# Designing a minibinder against serine acetyltransferase

The surface this binder covers lies at the N-terminal end of the target sequence, where two short strands and their flanking loops mix hydrophobic and polar residues. The target is a bacterial serine acetyltransferase, possibly a single domain of it, and the binder has 63 residues. All structures and binding effects described here are computed, and none has been measured.

Target sequence: MESLYIPTSTIGPGLFIQHGFSTIIAAKSIGENCWINQQVTIGYSRDECPTIGNNVVITAGAKVLGNISIGDNTVIGANAVVVKNVPPNCTVVGVPAYIIKRDGKKTKEEL

Starting binder: MHRLIKFPEAEIEVVNDNIAKVYVDGKRYVYRRDRENPRRLLEIKAGGYIFDIFKDGILIRRQ

Folding the sequences together gives this model.
């Protein structure tokens, strides 16, 4: 039995969960047209959980935790650990996550 | 593809490619595959959402 737990009550249209096993999606809200892979944890740090924007891609094994916001059109790389706010139009990777692309341009920025 | 999806208003058990069970307010509903759609295995309505079950994923839409 593969488990997918979605304790999020406000989800915009078009959320696609590919494979989805061993995945927890606990957010204050999720925007439209998001994509989430398997072995992803979106969840609480202390008593708060994230807000996910529109057109966000969260790839396999990523952890997105706490009272943070993930801006629109952002890609969270595989196995990344995101514990700080992510601006829109970014790609973030790593542990802890940092920005490697912003507004279509390669960069290296700490969160 | 036996899968458990737990949502605030509903618990969805995808038993296999043809059957899902939905538990809402202490009641159980059984959904069966619509053979007219070759790509979508099941379409489940629960919690104000529509869950389109595919072999490789789940699409969530608003009712």

Each design mutates the incumbent, the best binder so far. Target residues are always labelled as such, and all others belong to the binder.

## The first strand and its turn

Problem: What happens with Lys6 to Arg and Phe7 to Asn, both in the first strand? The starting binder has no reliable placement on the target, so their contacts are unknown.

Solution: Predicted affinity decreases, and the starting binder stays. The placement remains uncertain, so contacts cannot explain the result.

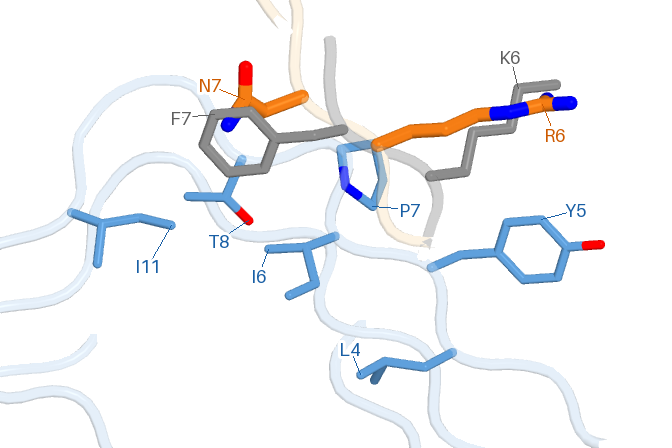
Lys6 to Arg and Phe7 to Asn, with old side chains gray, new ones orange, and target residues, including Tyr5, Ile6 and Ile11, blue. The close-ups each come from a single predicted structure, whose polar contacts are dashed; the text counts only contacts that most of the models share.

Problem: What does Ala10 to Leu do in the second strand, where the alanine's contacts are likewise unknown?

Solution: It is expected to help, and this design becomes the incumbent. The binder now has a defined placement, although Leu10 makes no lasting contact with the target. The larger hydrophobic side chain may steady the binder's own fold.

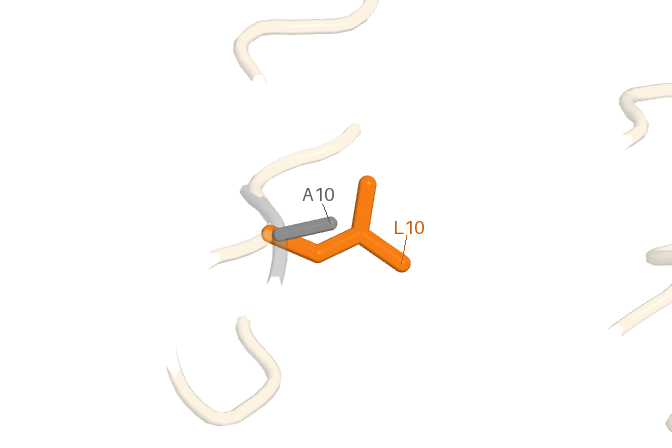
Ala10 to Leu, with no target residue near enough to draw.

Problem: How do Pro8 to Ile and Tyr49 to Phe fare? Pro8, in a loop, rests on target Pro7. Tyr49, in the sixth strand, touches target Ile11 and hydrogen-bonds to the backbone of target Ser9.

Solution: The design comes out far behind in the prediction and cannot be placed reliably. Phenylalanine lacks tyrosine's hydrogen-bonding hydroxyl, and isoleucine lacks proline's rigid ring. Either loss could be responsible.

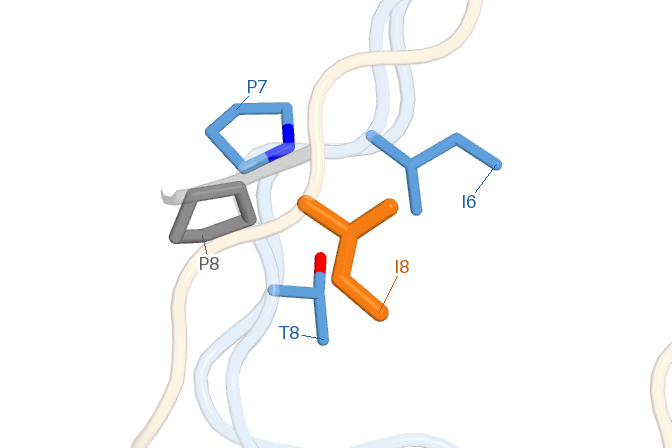
Pro8 to Ile beside target Ile6, Pro7 and Thr8.

## The paired strands and the fold behind them

Problem: What follows from Asp56 to Tyr and Ile58 to Trp? Asp56, in a loop, and Ile58, in the seventh strand, form backbone hydrogen bonds with target His19 and Ile17, respectively.

Solution: The pair is predicted to weaken binding greatly and is dropped. No dependable binding position remains, perhaps because bulky rings keep the backbones apart.

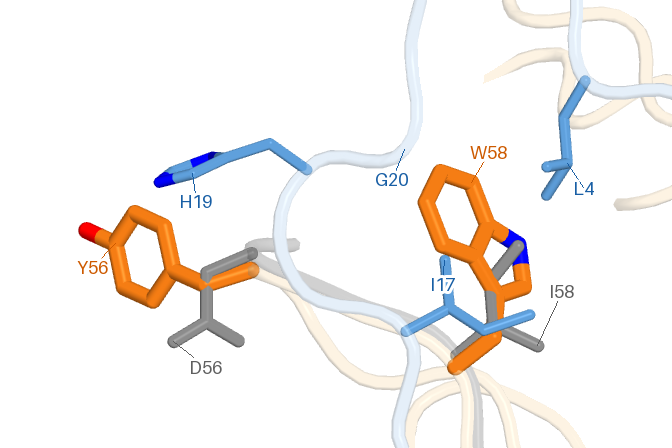
Asp56 to Tyr and Ile58 to Trp near target Leu4, Ile17 and His19.

Problem: What about Lys6 to Leu with Tyr49 to Gln? Lys6 pairs its backbone with target Leu4 and Ile6 and lies against target Tyr5, while Tyr49 meets target Ser9 and Ile11.

Solution: This design is far inferior by the score, and its placement is uncertain. Glutamine may be too short and polar to replace tyrosine, though the loss of Lys6 could also matter.

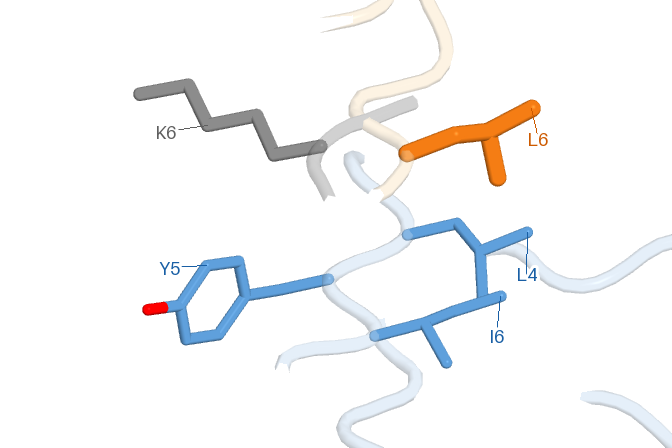
Lys6 to Leu beside target Leu4, Tyr5 and Ile6.

Problem: How does Val24 to Lys fare in the third strand, where valine has no persistent target contact?

Solution: Predicted affinity increases, and Lys24 joins Leu10 in the incumbent. Lysine makes no persistent contact either, so the interface offers no direct explanation.

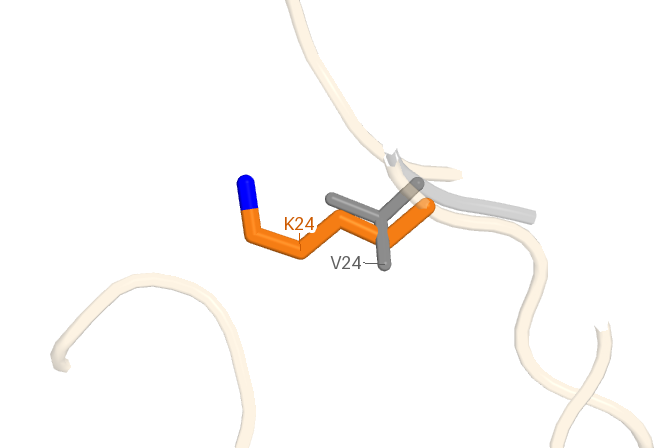
Val24 to Lys, with no target residue within drawing range.

Problem: What does Leu59 to His do in the seventh strand, where leucine lies against target Gly14 and Phe16?

Solution: It is expected to hurt, so Leu59 stays. Histidine touches the same residues, and Pro8 gains contact with target Ser9. A polar ring probably suits the hydrophobic face of target Phe16 less well than leucine does.

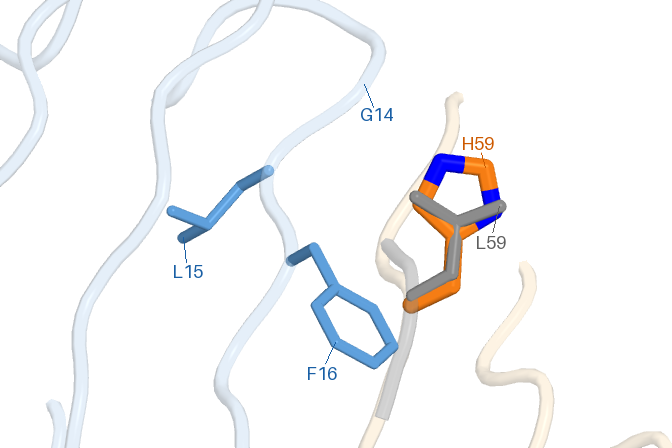
Leu59 to His beside target Gly14, Leu15 and Phe16.

Problem: What comes of Met1 to Tyr with Ile58 to Trp? Met1, at the binder's tip, touches target Glu2, and Ile58 pairs its backbone with target Ile17.

Solution: Predicted affinity decreases sharply, and the binder loses its defined placement. Both designs containing Trp58 behave this way, which suggests crowding, but neither tests that mutation alone.

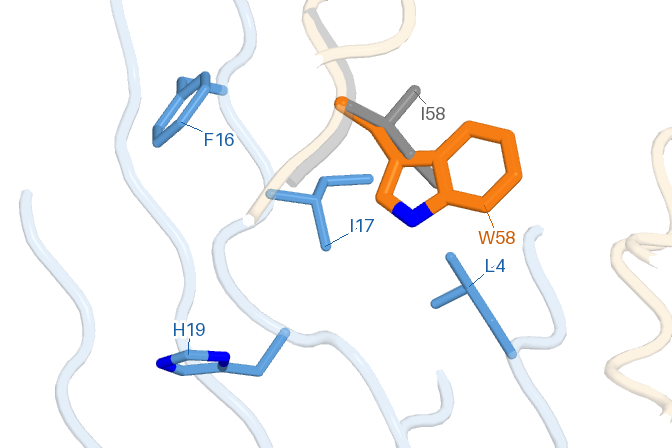
Ile58 to Trp among target Leu4, Phe16, Ile17 and His19.

## Side chains along the sheet edges

Problem: How do Leu4 to Met and Arg62 to Lys compare with the incumbent? Leu4, in the first strand, touches target Met1 and pairs with the backbone of target Glu2 and Leu4. Arg62, in the seventh, grazes target Ile11 and Pro13.

Solution: The prediction is essentially unchanged, and neither is kept. Met4 preserves the leucine's contacts, while Lys62 grazes only target Pro13. Both mutations conserve side-chain character, which may explain the tolerance.

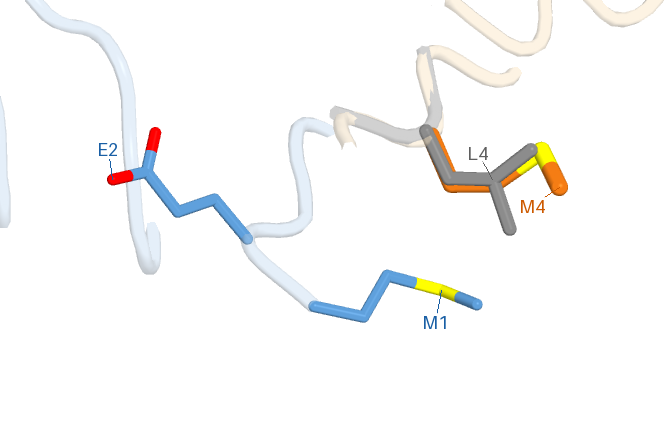
Leu4 to Met beside target Met1 and Glu2.

Problem: What does Phe54 to Ile do in the sixth strand, where the ring meets target Phe16?

Solution: The design is inferior by the score, so Phe54 remains. Isoleucine still reaches target Phe16. Tyr49 gains a hydrogen bond to the backbone of target Ile11, while His2 loses its backbone bond with target Glu2. A broad aromatic ring may cover the target's phenylalanine better than a branched chain.

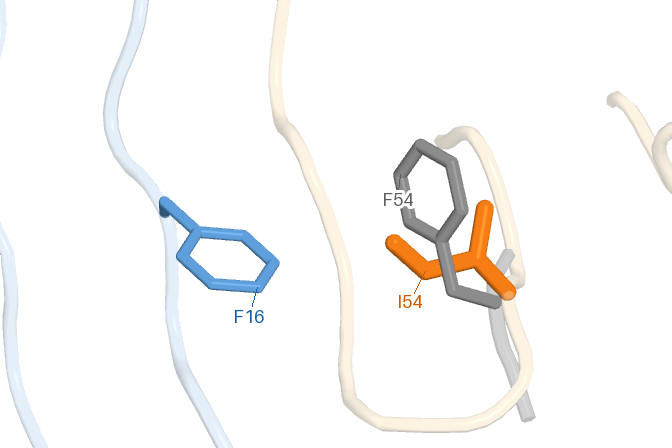
Phe54 to Ile beside target Phe16.

Problem: What happens with Arg3 to Ala and Gly57 to Asp? Arg3, in the first strand, brushes target Glu2, and Gly57, in the seventh, skims the target from Phe16 through His19.

Solution: Together they are predicted to weaken binding and are discarded. Ala3 touches target Leu4, while Asp57 meets target Phe16 and Gln18 and bonds to the backbone of target His19. Ile5 and Phe7 also gain contacts. However, His2 and Leu4 lose their backbone bonds to target Glu2, and Leu4 leaves target Met1. This fraying may outweigh the gains.

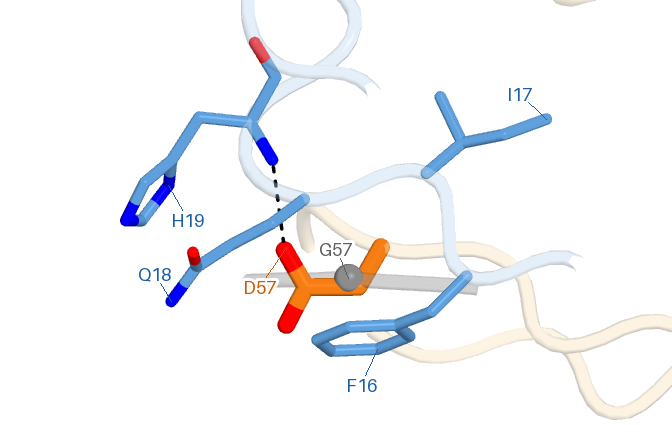
Gly57 to Asp beside target Phe16, Ile17, Gln18 and His19.

Problem: What about Phe7 to Leu and Pro8 to Ala, where the old residues rest on target Ile6 and Pro7, respectively?

Solution: They are expected to hurt greatly, and the incumbent stands. Leu7 touches target Ile6 and Ile11, and Ala8 forms a backbone bond with target Ile6 but lacks the contact with target Pro7. The new bond may not repay the loss of proline's rigidity or phenylalanine's bulk.

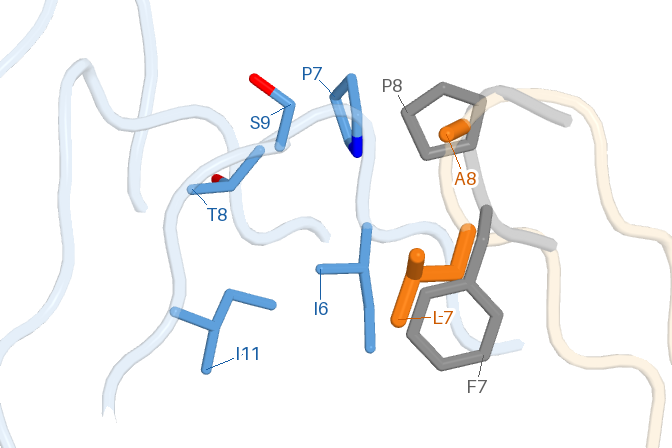
Phe7 to Leu and Pro8 to Ala near target Ile6, Pro7 and Ile11.

Problem: How do Ile5 to Tyr and Pro8 to Lys fare? Ile5, in the first strand, contacts target Leu4, and Pro8 contacts target Pro7.

Solution: By the score, this design is far inferior. Tyr5 keeps its partner, but Lys8 meets target Ser9 instead, and Tyr49 loses its bond to that serine. Asp56 gains a bond to target Gln18, and Ile58 settles against target Ile17. All designs replacing Pro8 fall far behind, hinting that it shapes this loop, although each carries another mutation.

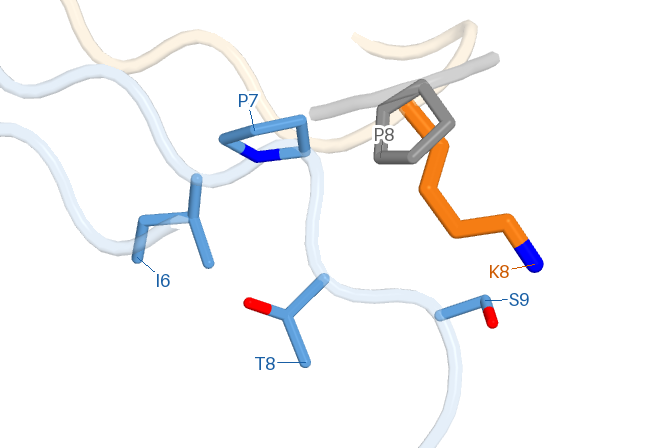
Pro8 to Lys beside target Ile6, Pro7, Thr8 and Ser9.

Problem: What does Ile60 to Val do in the seventh strand? Isoleucine pairs with the backbone of target Gly14 and Leu15 and nestles against that leucine.

Solution: Predicted affinity decreases, so Ile60 stays. Valine keeps the same contacts but, being one carbon smaller, probably fills the hydrophobic space less fully.

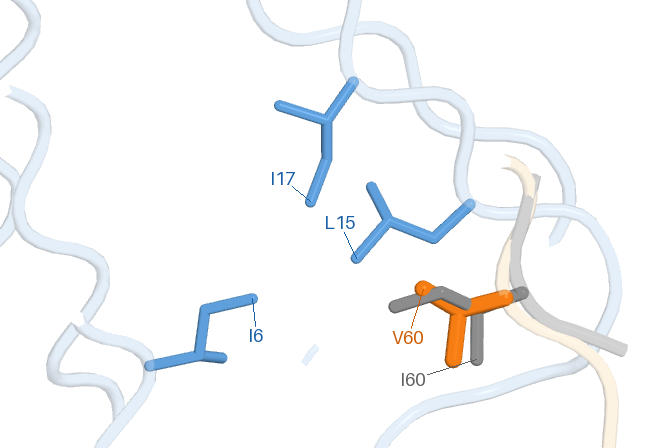
Ile60 to Val among target Ile6, Leu15 and Ile17.

## The target's N-terminus and His19 loop

Problem: What follows from Arg3 to Leu and Gly47 to Lys? Arg3 only brushes target Glu2, and Gly47, in a loop, has no regular target partner.

Solution: The design comes out ahead in the prediction and becomes the incumbent. Leu3 lies against target Glu2, Ser3, Leu4 and Phe21, and Glu13 gains contact with target Met1. Lys47 finds no regular partner. Hydrophobic packing by Leu3 is a plausible cause, but its effect is not isolated.

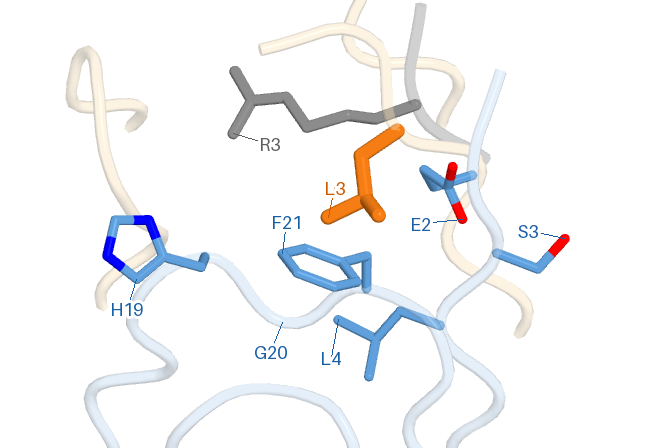
Arg3 to Leu near target Glu2, Ser3, Leu4 and Phe21.

Problem: What comes of His2 to Asn with Leu42 to Phe? His2, just before the first strand, touches target Met1 and bonds to the backbone of target Glu2. Leu42, in the fifth strand, has no lasting target contact.

Solution: The pair is predicted to strengthen binding, and both enter the incumbent. Asn2 keeps only the contact with target Met1, Phe42 gains none, and Arg62 loses a hydrogen bond to the backbone of target Ile11. These contacts do not account for the improvement.

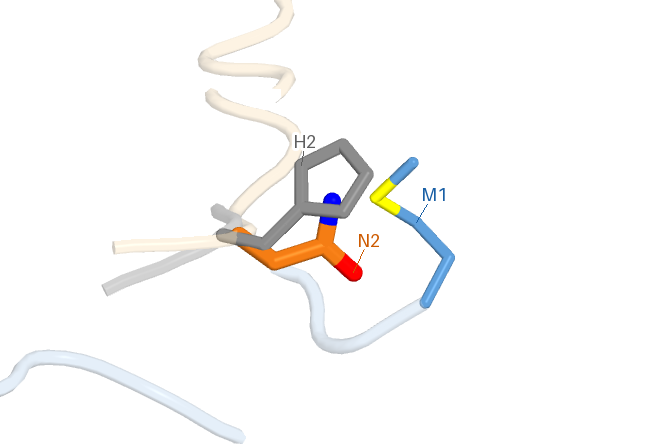
His2 to Asn beside target Met1.

Problem: How do Leu4 to Ala and Arg61 to Thr fare? Leu4 touches target Met1 and pairs with target Glu2 and Leu4, while Arg61, in the seventh strand, grazes target Gly14.

Solution: The design is about level by the score and is not adopted. Ala4 retains the contacts, Thr61 grazes target Pro13 and Gly14, and Asn2 gains a backbone bond with target Glu2. As with methionine earlier, position 4 appears to work mainly through its backbone.

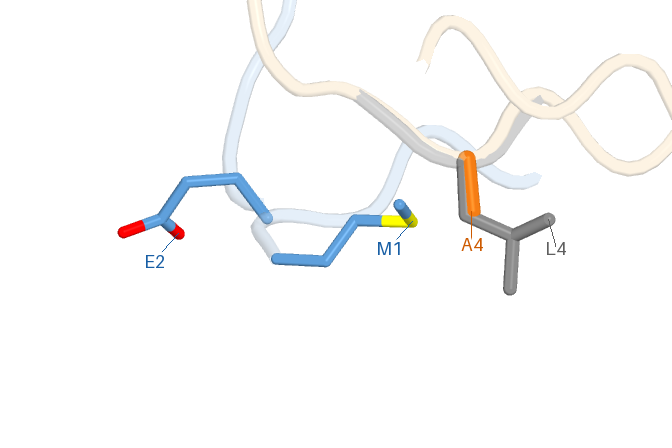
Leu4 to Ala beside target Met1 and Glu2.

Problem: What does Asp56 to Thr do in the loop that shares a backbone hydrogen bond with target His19?

Solution: Predicted affinity holds roughly steady, and Asp56 stays. Threonine keeps the bond and also leans on target His19, while Phe7 loses contact with target Ile11. The negative charge here seems dispensable.

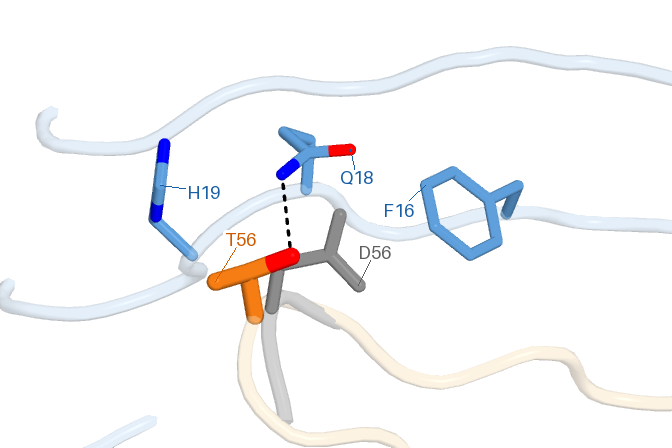
Asp56 to Thr beside target Phe16, Gln18 and His19.

## The whole interface

The best design carries His2 to Asn, Arg3 to Leu, Ala10 to Leu, Val24 to Lys, Leu42 to Phe and Gly47 to Lys. It is far superior to the starting binder by the score, and its interface is predicted with confidence.

Final binder: MNLLIKFPELEIEVVNDNIAKVYKDGKRYVYRRDRENPRRLFEIKAKGYIFDIFKDGILIRRQ

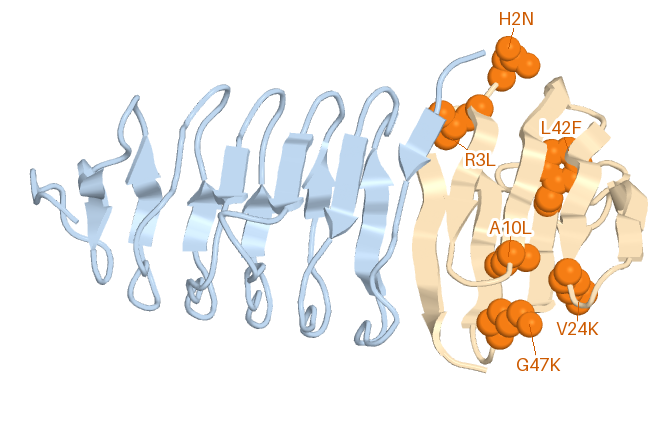
The final complex, with the target pale blue, the binder pale orange, and side chains that differ from the start as orange spheres.

The predictions favor a binder that pairs backbones with both target strands. Binder positions 4 and 6 bond to target Glu2, Leu4 and Ile6, while positions 56, 58 and 60 bond to target His19, Ile17, Leu15 and Gly14. Position 4 tolerates leucine, methionine or alanine, and position 56 aspartate or threonine.

Around this pairing, they favor hydrophobic side chains: aromatic Phe54 and aliphatic Leu59 against target Phe16, and Ile60 against target Leu15. Paired mutations give less direct support for Leu3 near target Leu4 and Phe21, rigid Pro8 on target Pro7, and Tyr49 bonding to the target loop. Leu10 and Lys24 are also expected to help despite lacking steady target contact.

The predictions argue against shrinking positions 54 or 60, putting polar histidine at 59 and, more tentatively, replacing Pro8 or Tyr49 or placing tryptophan at 58. Added contacts appear to be a poor trade when existing strand pairing or loop packing is lost along the way.